An antibody Fv against DNA polymerase III subunit alpha

A methionine opens the target chain, at the edge of a site built from strands and loops. The target was DNA polymerase-3 subunit alpha from Arachidicoccus rhizosphaerae, possibly just one domain of it. All structures and binding outcomes here were predicted, with no experimental measurements behind them.

Target: MTCLGYLVCIKHTATKKDQRRLHFGNFLDPEGAWLDTVHFPDSAANFPFRGRGFYAFTGIVMEDFGVLTVSVTFMEKVGIKTG

Starting Fv: VH: QVQLQESGAELVRPGASVKLSCKASGYNFLYYFMNWVKQRPGQGLEWIGNIIPGFEYINYNQKFKDKATLTVDKSSNTAYIQLSSPTSEDSAVYYCTRAYGTRDYWGQGTTLTVSA VL: DIQLTQSPALMSASPGEKVTMTCSASSSGSNLYWYQQKPRSSPKPWIYLNSKLASGVPARFSGSGSGTSYSLTISSMEAEDAATYYCQQPYRPSPTFGGGTKLELK

A model of the two together, with the target as the first chain:
């Protein structure tokens, strides 16, 4: 899944397997709906959060308890072109 | 309802640059990736690249980065693909498509024929 | 790029037969999409996320698989199911499609 989202906030915690930190992003999607992301340690290191704003990202869609999330494998911050 | 309406069939001579269009309606054109896909007769599908119109954020399949140029006209909700120096290898049906999650919309396709 | 290999390239089935076709990926993934295409028509979304049927797809269709091995199954062949089916993966560096399985009515 590849999409555009607006990052509202970031959370992080240790992974259960090896105590490395997971990062979680809360995005608004193009419809203004919430879209949650998971960033495993390598992804968060390679594609760091750069504050609030628009991001283009790609990832694996995951389902947990009927809730869909995106495990991000690529992300970069993008700017609006105003003409 | 989402609609993607592509331009009509094209017949061009080799080397004559060509520009195909895809007019979008029924959704916010600026914020979704628009993709282009090539299908040669009797062959599979190839992803060419995509663009977010409001950001002019473009990704190309490496195979096509010297062949295709993706642009948009934001005022008319129209995406374009320009093919440089067309050869017979570029004869195909070209689709525009908007895919997001489980929602996936395709244009009707534009047949390009490159003939001597 | 992830290479998708569909098998068989061509198959036939009589009405009422169970049909299974496969899509193999060169590396492990979690999301696979299927499209149905009939002659002179654009591909239609058919199955999302390995197993979720697109709107309007008959319940006789199902998708399964994970990792590198995926399948599309028709529990009972109907004449309208004759088409070419493509699998697709959406990952970087470029989305790729399988070569297709052409399903003909016997």
């Amino acid at each position: 899944m590849t999409c555009l989202g607006y990052l509202v906030c970031i959370k992080h915690t240790a992974t259960k397997k090896d105590q490395r930190r997971l990062h979680f992003g809360n995005f608004l999607d193009p419809e203004g709906a919430w879209l949650d992301t998971v960033h495993f340690p390598d992804s968060a290191a390679n594609f760091p959060f750069r504050g609030r704003g628009f991001y283009a990202f790609t990832g694996i869609v995951m389902e947990d308890f009927g809730v869909l999330t995106v495990s991000v494998t690529f992300m970069e911050k993008v700017g609006i072109k105003t003409g | 309802q989402v609609q993607l309406q592509e331009s009509g069939a094209e017949l061009v001579r080799p080397g004559a640059s060509v520009k195909l269009s895809c007019k979008a309606s029924g959704y916010n054109f600026l914020y979704y990736f628009m993709n282009w896909v090539k299908q040669r007769p009797g062959q599979g599908l190839e992803w060419i690249g995509n663009i977010i119109p409001g950001f002019e954020y473009i990704n190309y399949n490496q195979k096509f980065k010297d062949k295709a140029t993706l642009t948009v006209d934001k005022s008319s909700n129209t995406a374009y693909i320009q093919l440089s120096s067309p050869t017979s290898e570029d004869s195909a049906v070209y689709y525009c498509t908007r895919a997001y999650g489980t929602r996936d919309y395709w244009g009707q396709g534009t047949t390009l024929t490159v003939s001597a | 790029d992830i290479q998708l290999t569909q098998s068989p390239a061509l198959m036939s089935a009589s009405p009422g037969e169970k049909v299974t076709m496969t899509c193999s990926a060169s590396s492990s993934g979690s999301n696979l999409y299927w499209y149905q295409q009939k002659p002179r028509s654009s591909p239609k979304p058919w199955i999302y996320l390995n197993s979720k049927l697109a709107s309007g797809v008959p319940a006789r269709f199902s998708g399964s698989g994970s990792g590198t091995s995926y399948s599309l199954t028709i529990s009972s062949m109907e004449a309208e199911d004759a088409a070419t089916y493509y699998c697709q993966q959406p990952y970087r560096p470029s989305p790729t499609f399988g070569g297709g399985t052409k399903l003909e009515l016997k």

Numbering runs sequentially along each chain. Binder residues are marked VH or VL, and unmarked residues are the target's. Each variant was made from the running best and compared with it.

The first variant combined VH Y31Q in CDR-H1 with VH Y57N in CDR-H2. The former tyrosine had packed against L4 and P30, the latter against A56, E76 and V78, with a hydrogen bond to E76. Predicted recognition of the target was far poorer, and no reliable pose emerged. Small amides may cover these largely nonpolar patches badly, though neither edit was isolated.

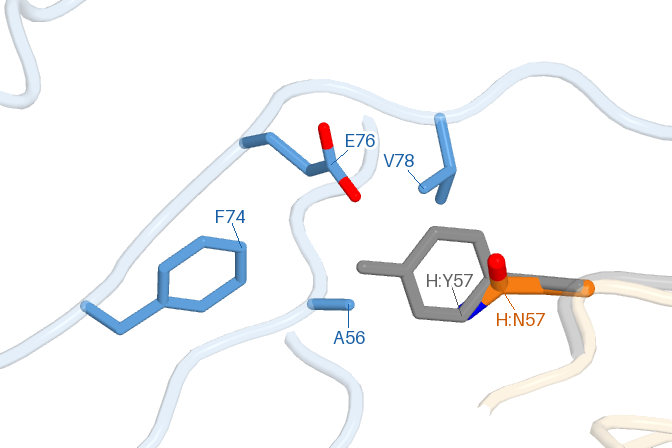
VH Y57N near A56, F74, E76 and V78, overlaid on the earlier pose, with the old side chain gray, the new one orange and target residues blue. Only one of the repeated predictions is pictured each time, with dashes for its possible hydrogen bonds; some don't hold up in repeat predictions, and the text doesn't count them.

VH E56F replaced a CDR-H2 glutamate that lay against K81. After this edit, predicted affinity was higher, and it was carried forward. The phenylalanine packed on I80 and K81 and made a backbone-to-backbone hydrogen bond with G79. This loop apparently offered more to a nonpolar ring than to an opposite charge.

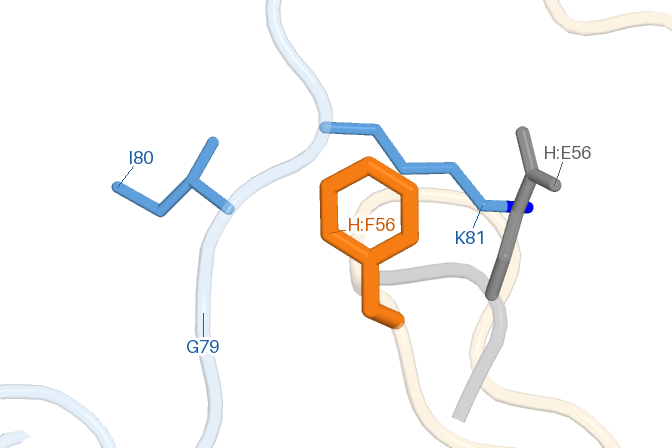
VH E56F beside G79, I80 and K81.

VH Y31T and VH G54P altered the tyrosine on L4 and P30 and a CDR-H2 glycine whose backbone bonded to that of K81. The variant seemed, by prediction, to bind far less strongly, and could not be placed confidently. Proline restricts the backbone and lacks an amide hydrogen, but the shorter threonine may also have mattered.

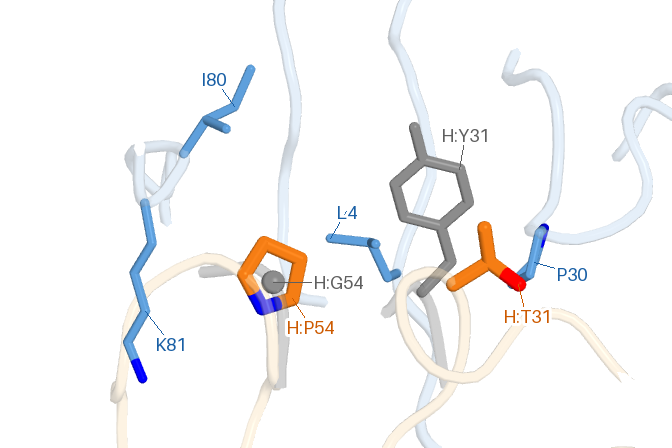
VH Y31T and VH G54P overlaid on the earlier pose, near L4, P30, I80 and K81.

VL R92V exchanged a CDR-L3 arginine resting on F74. Against the running best, computed binding was a tie, so the edit was not kept. Valine touched T58 and F74, suggesting that the positive charge was dispensable.

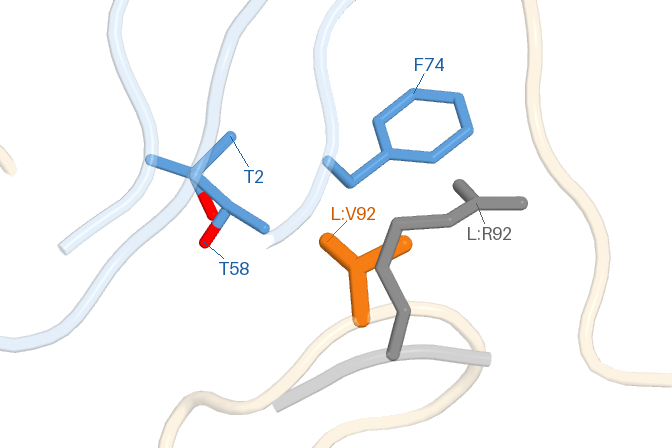
VL R92V with T2, T58 and F74.

VH Y57F removed the hydroxyl from the ring that lay on A56, E76 and V78 and bonded to E76. With it in place, the binder plausibly bound about the same in the model, and tyrosine stayed. Phenylalanine kept the packing and added F74, so the ring probably mattered more than the hydrogen bond.

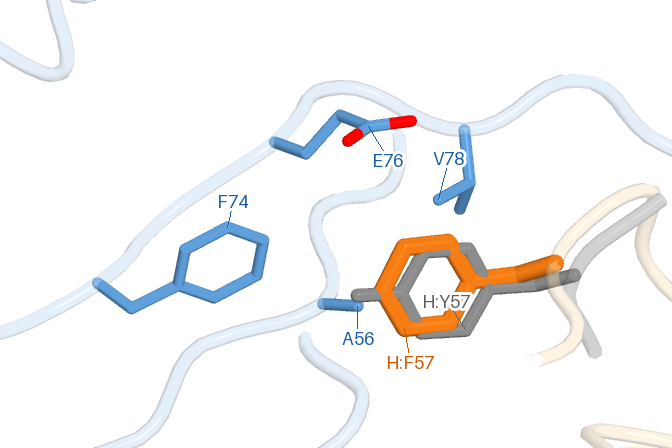
VH Y57F among A56, F74, E76 and V78.

VH G54Y put a large ring on the glycine that bonded to K81. Predicted recognition was poorer. The tyrosine found no stable contact, VH F55 and VH F56 both left I80, and the bond to G79 vanished. Glycine probably allowed a loop shape that seated its neighbors.

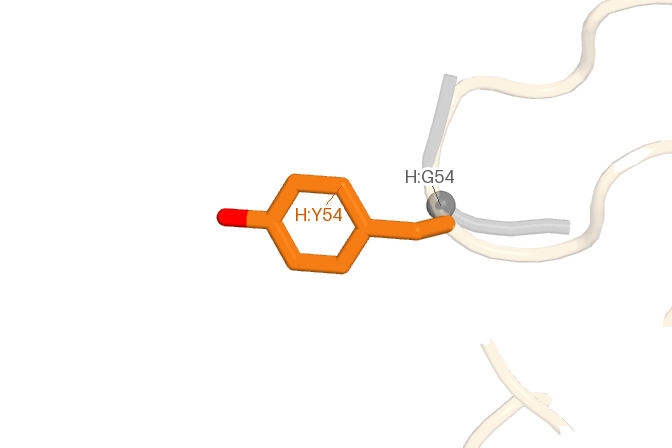
VH G54Y, with no target residue near enough to draw.

VH Y32I and VL R92G changed a CDR-H1 tyrosine that packed on P30 and E31 and bonded to E31, and the arginine on F74. After the pair, expected affinity was lower. Isoleucine retained only P30, while glycine just grazed T58. Either loss of contact could have been responsible.

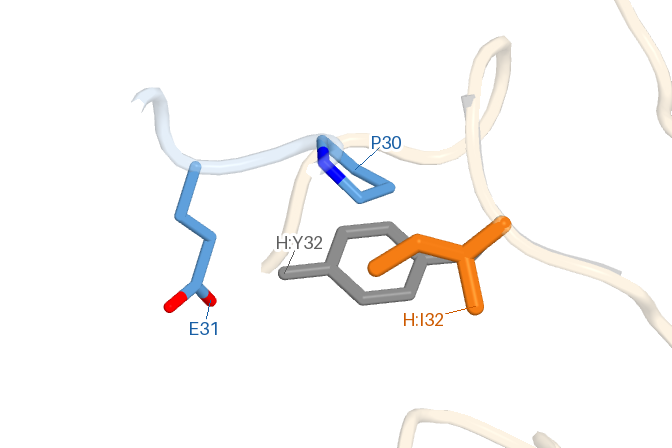
VH Y32I beside P30 and E31.

VH Y31L replaced the tyrosine over L4 and P30. This variant appeared to bind more strongly in the prediction and became the running best. Leucine kept both contacts, VH F33 gained L4, and VH F56 packed on G79, although VH Y57 lost E76. A compact hydrophobic side chain may have let its neighbors settle closer.

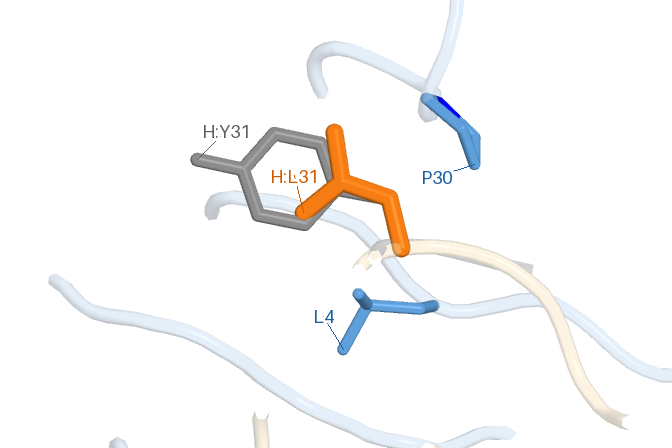
VH Y31L against L4 and P30.

VH F55W enlarged a CDR-H2 ring nestled among L4, F54, V78, G79 and I80. Alongside it, VL N31T replaced a CDR-L1 asparagine that touched I60 and V61 and bonded to the V61 backbone. The computed comparison strongly favored the running best, and the variant had no dependable pose. Tryptophan may have overfilled the pocket, though the edits were not separated.

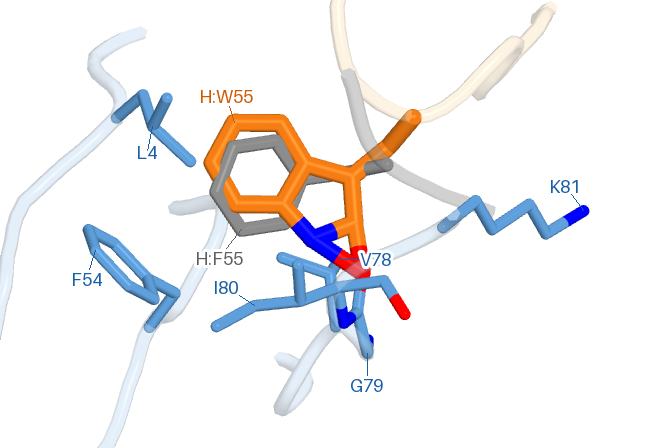
VH F55W with L4, F54, V78, G79, I80 and K81.

VH Y32R and VH Y57Q removed two rings, one touching P30 and bonding to E31, the other lying on A56 and V78. With both edits, predicted binding was much worse, and the pose was uncertain. Flexible polar side chains may have been poor substitutes for flat surfaces, even with acidic residues nearby.

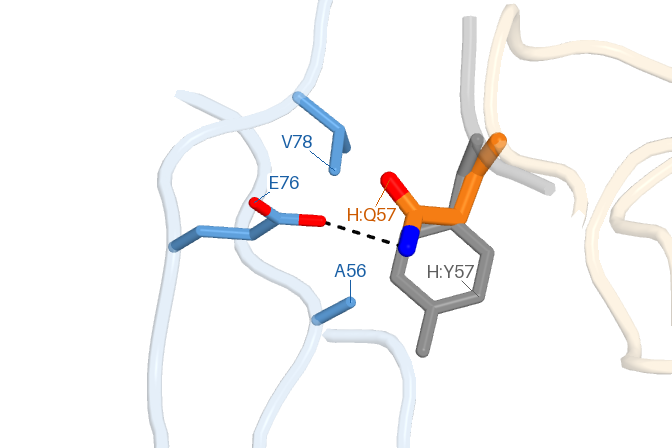
VH Y57Q near A56, E76 and V78.

VL P90D and VL P93L replaced two CDR-L3 prolines. The first had only brushed M1, T2 and T58, and the second had no persistent contact. Predicted recognition was better, and both edits were kept. Aspartate packed on M1 and hydrogen-bonded to the M1 and T2 backbones, with further bonds to T2 and T58. Leucine covered A56, F57, T58, F74 and E76, its backbone bonding to T58. In CDR-L1, VL S30 also gained a bond to the M1 backbone. Removing the prolines probably freed the loop to meet these strands, but the credit belongs to the pair.

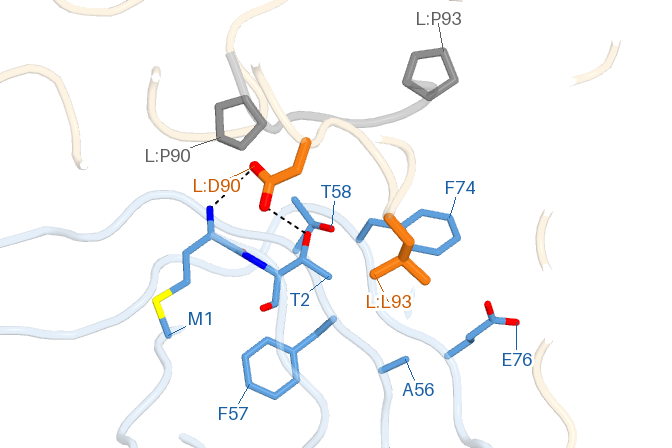
VL P90D and VL P93L with M1, T2, A56, F57, T58, F74 and E76.

VH F33Y added a hydroxyl to the CDR-H1 ring on T2 and C3. After the edit, modelled affinity was lower. Those contacts survived and VH Y57 regained its bond to E76, but VH F56 lost G79 and I80. Accommodating the hydroxyl may have shifted the binder away from that loop.

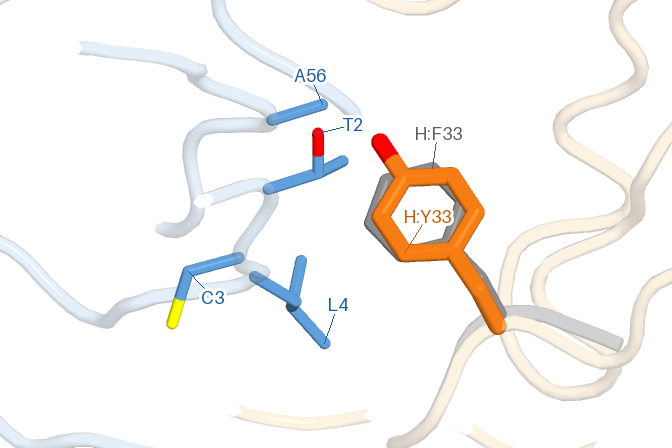
VH F33Y with T2, C3, L4 and A56.

VH G101W enlarged a CDR-H3 glycine that scarcely reached M1. The variant seemed to bind about as strongly in the model and was set aside. Tryptophan packed on M1, L35 and V61, while VH Y100 and VL D90 lost their contacts with M1. Gains and losses apparently cancelled.

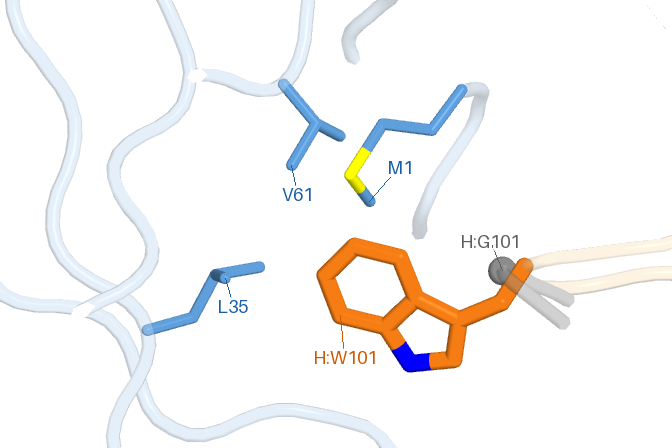
VH G101W with M1, L35 and V61.

VH P53E changed a CDR-H2 proline that grazed K81, and VL S30W changed the serine bonded to M1. In predicted binding, the running best held a large advantage. Glutamate formed a salt bridge with K81 and tryptophan touched T73, but the serine's bond disappeared, VH I52 left L4, and VH Y57 left E76 and V78. The new contacts apparently could not repay that disruption.

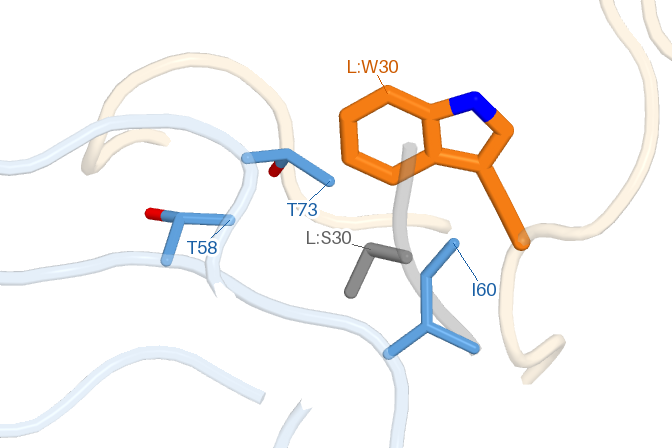
VL S30W with T58, I60 and T73, the earlier binder overlaid on the new pose.

VL L93T shortened the leucine spanning A56, F57, T58, F74 and E76. With threonine there, binding was expected to be much the same, and leucine stayed. Threonine touched T2, A56, F57 and F74 and preserved the backbone bond to T58, although VL D90 lost M1. That bond and modest packing may have been enough here.

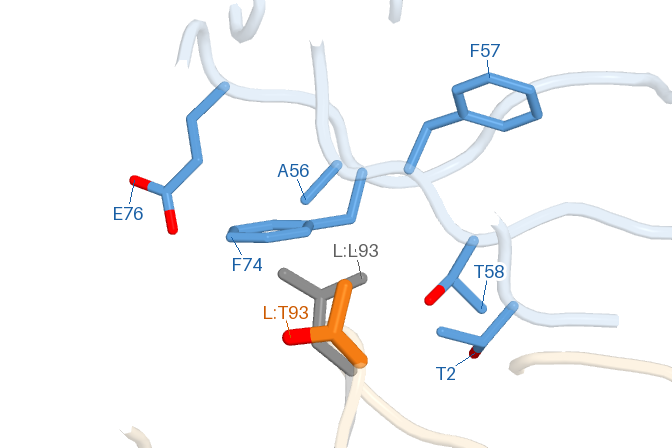
VL L93T with T2, A56, F57, T58, F74 and E76.

VL N31P replaced the asparagine that touched I60 and V61 and bonded to the V61 backbone. Predicted recognition was intact, without a gain that would carry the edit forward. Proline packed on both residues, suggesting that the hydrogen bond was not essential.

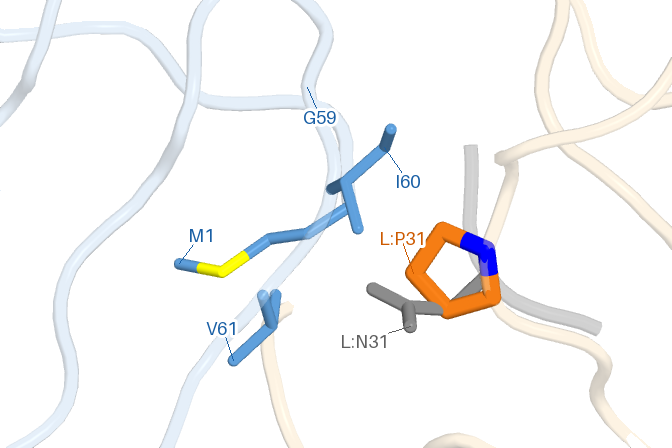
VL N31P with M1, G59, I60 and V61.

VH Y32G stripped away the side chain that touched P30 and bonded to E31. Afterward, computed affinity was lower. Glycine only skimmed L4, VH L31 lost L4, and VH F33 lost C3, despite new contacts elsewhere. The tyrosine probably both gripped the target and supported CDR-H1.

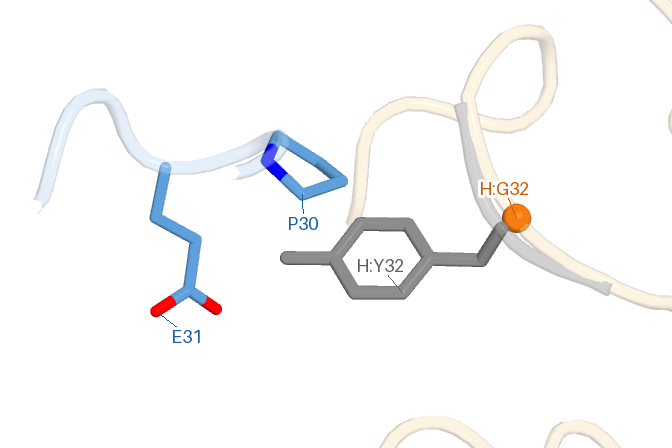
VH Y32G near P30 and E31.

VH Y32W and VL S30A changed that same tyrosine and the serine bonded to M1. The variant appeared to bind less strongly in the prediction. Tryptophan packed on P30 and E31 without a hydrogen bond, while alanine merely brushed I60. Either missing bond could have contributed, as could the larger ring.

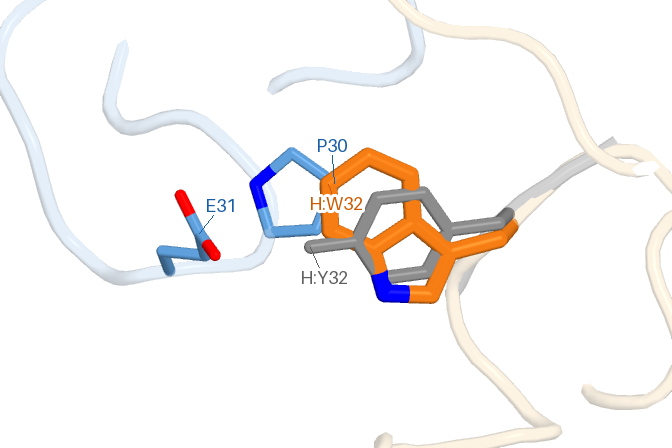
VH Y32W beside P30 and E31.

The overall best carried VH Y31L, VH E56F, VL P90D and VL P93L. It was predicted to bind far better than the starting Fv, with a confidently modelled interface.

Final Fv: VH: QVQLQESGAELVRPGASVKLSCKASGYNFLLYFMNWVKQRPGQGLEWIGNIIPGFFYINYNQKFKDKATLTVDKSSNTAYIQLSSPTSEDSAVYYCTRAYGTRDYWGQGTTLTVSA VL: DIQLTQSPALMSASPGEKVTMTCSASSSGSNLYWYQQKPRSSPKPWIYLNSKLASGVPARFSGSGSGTSYSLTISSMEAEDAATYYCQQDYRLSPTFGGGTKLELK

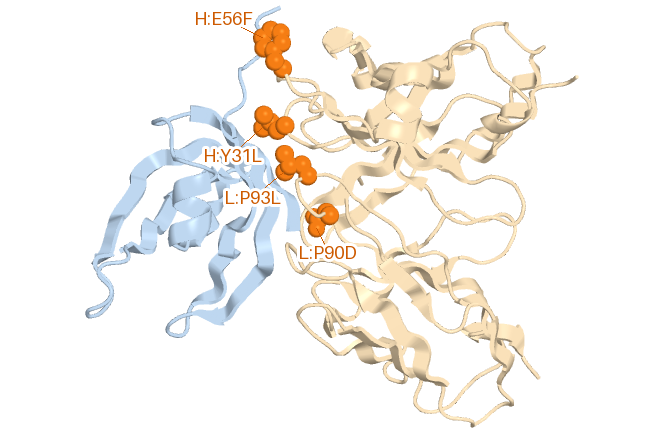
The final complex, with the target pale blue, the binder pale orange and side chains that differ from the start shown as orange spheres.

For this target, the predictions favored nonpolar packing secured by backbone hydrogen bonds. The L4 and P30 patch suited leucine at VH 31, while the surface from V78 to K81 suited phenylalanines at VH 55 and VH 56, preceded by VH G54. Tyrosine fared best at VH 32, bonding to E31, and phenylalanine beat tyrosine at VH 33. Either ring served at VH 57. VH Y100 on D29 and a salt bridge from VH R103 to E31 also contributed contacts, though neither was edited.

Along M1, T2 and T58, the predictions favored replacing the two CDR-L3 prolines with a hydrogen-bonding aspartate at VL 90 and leucine or threonine at VL 93. VL 31, VL 92 and VH 101 each tolerated a very different residue. The models argued against bulk at VH 54 and losing the VH 32 side chain. Less certainly, because the edits came in pairs, they also disfavored polar replacements for the rings at VH 31 and VH 57, enlarging VH F55, and giving up VL S30.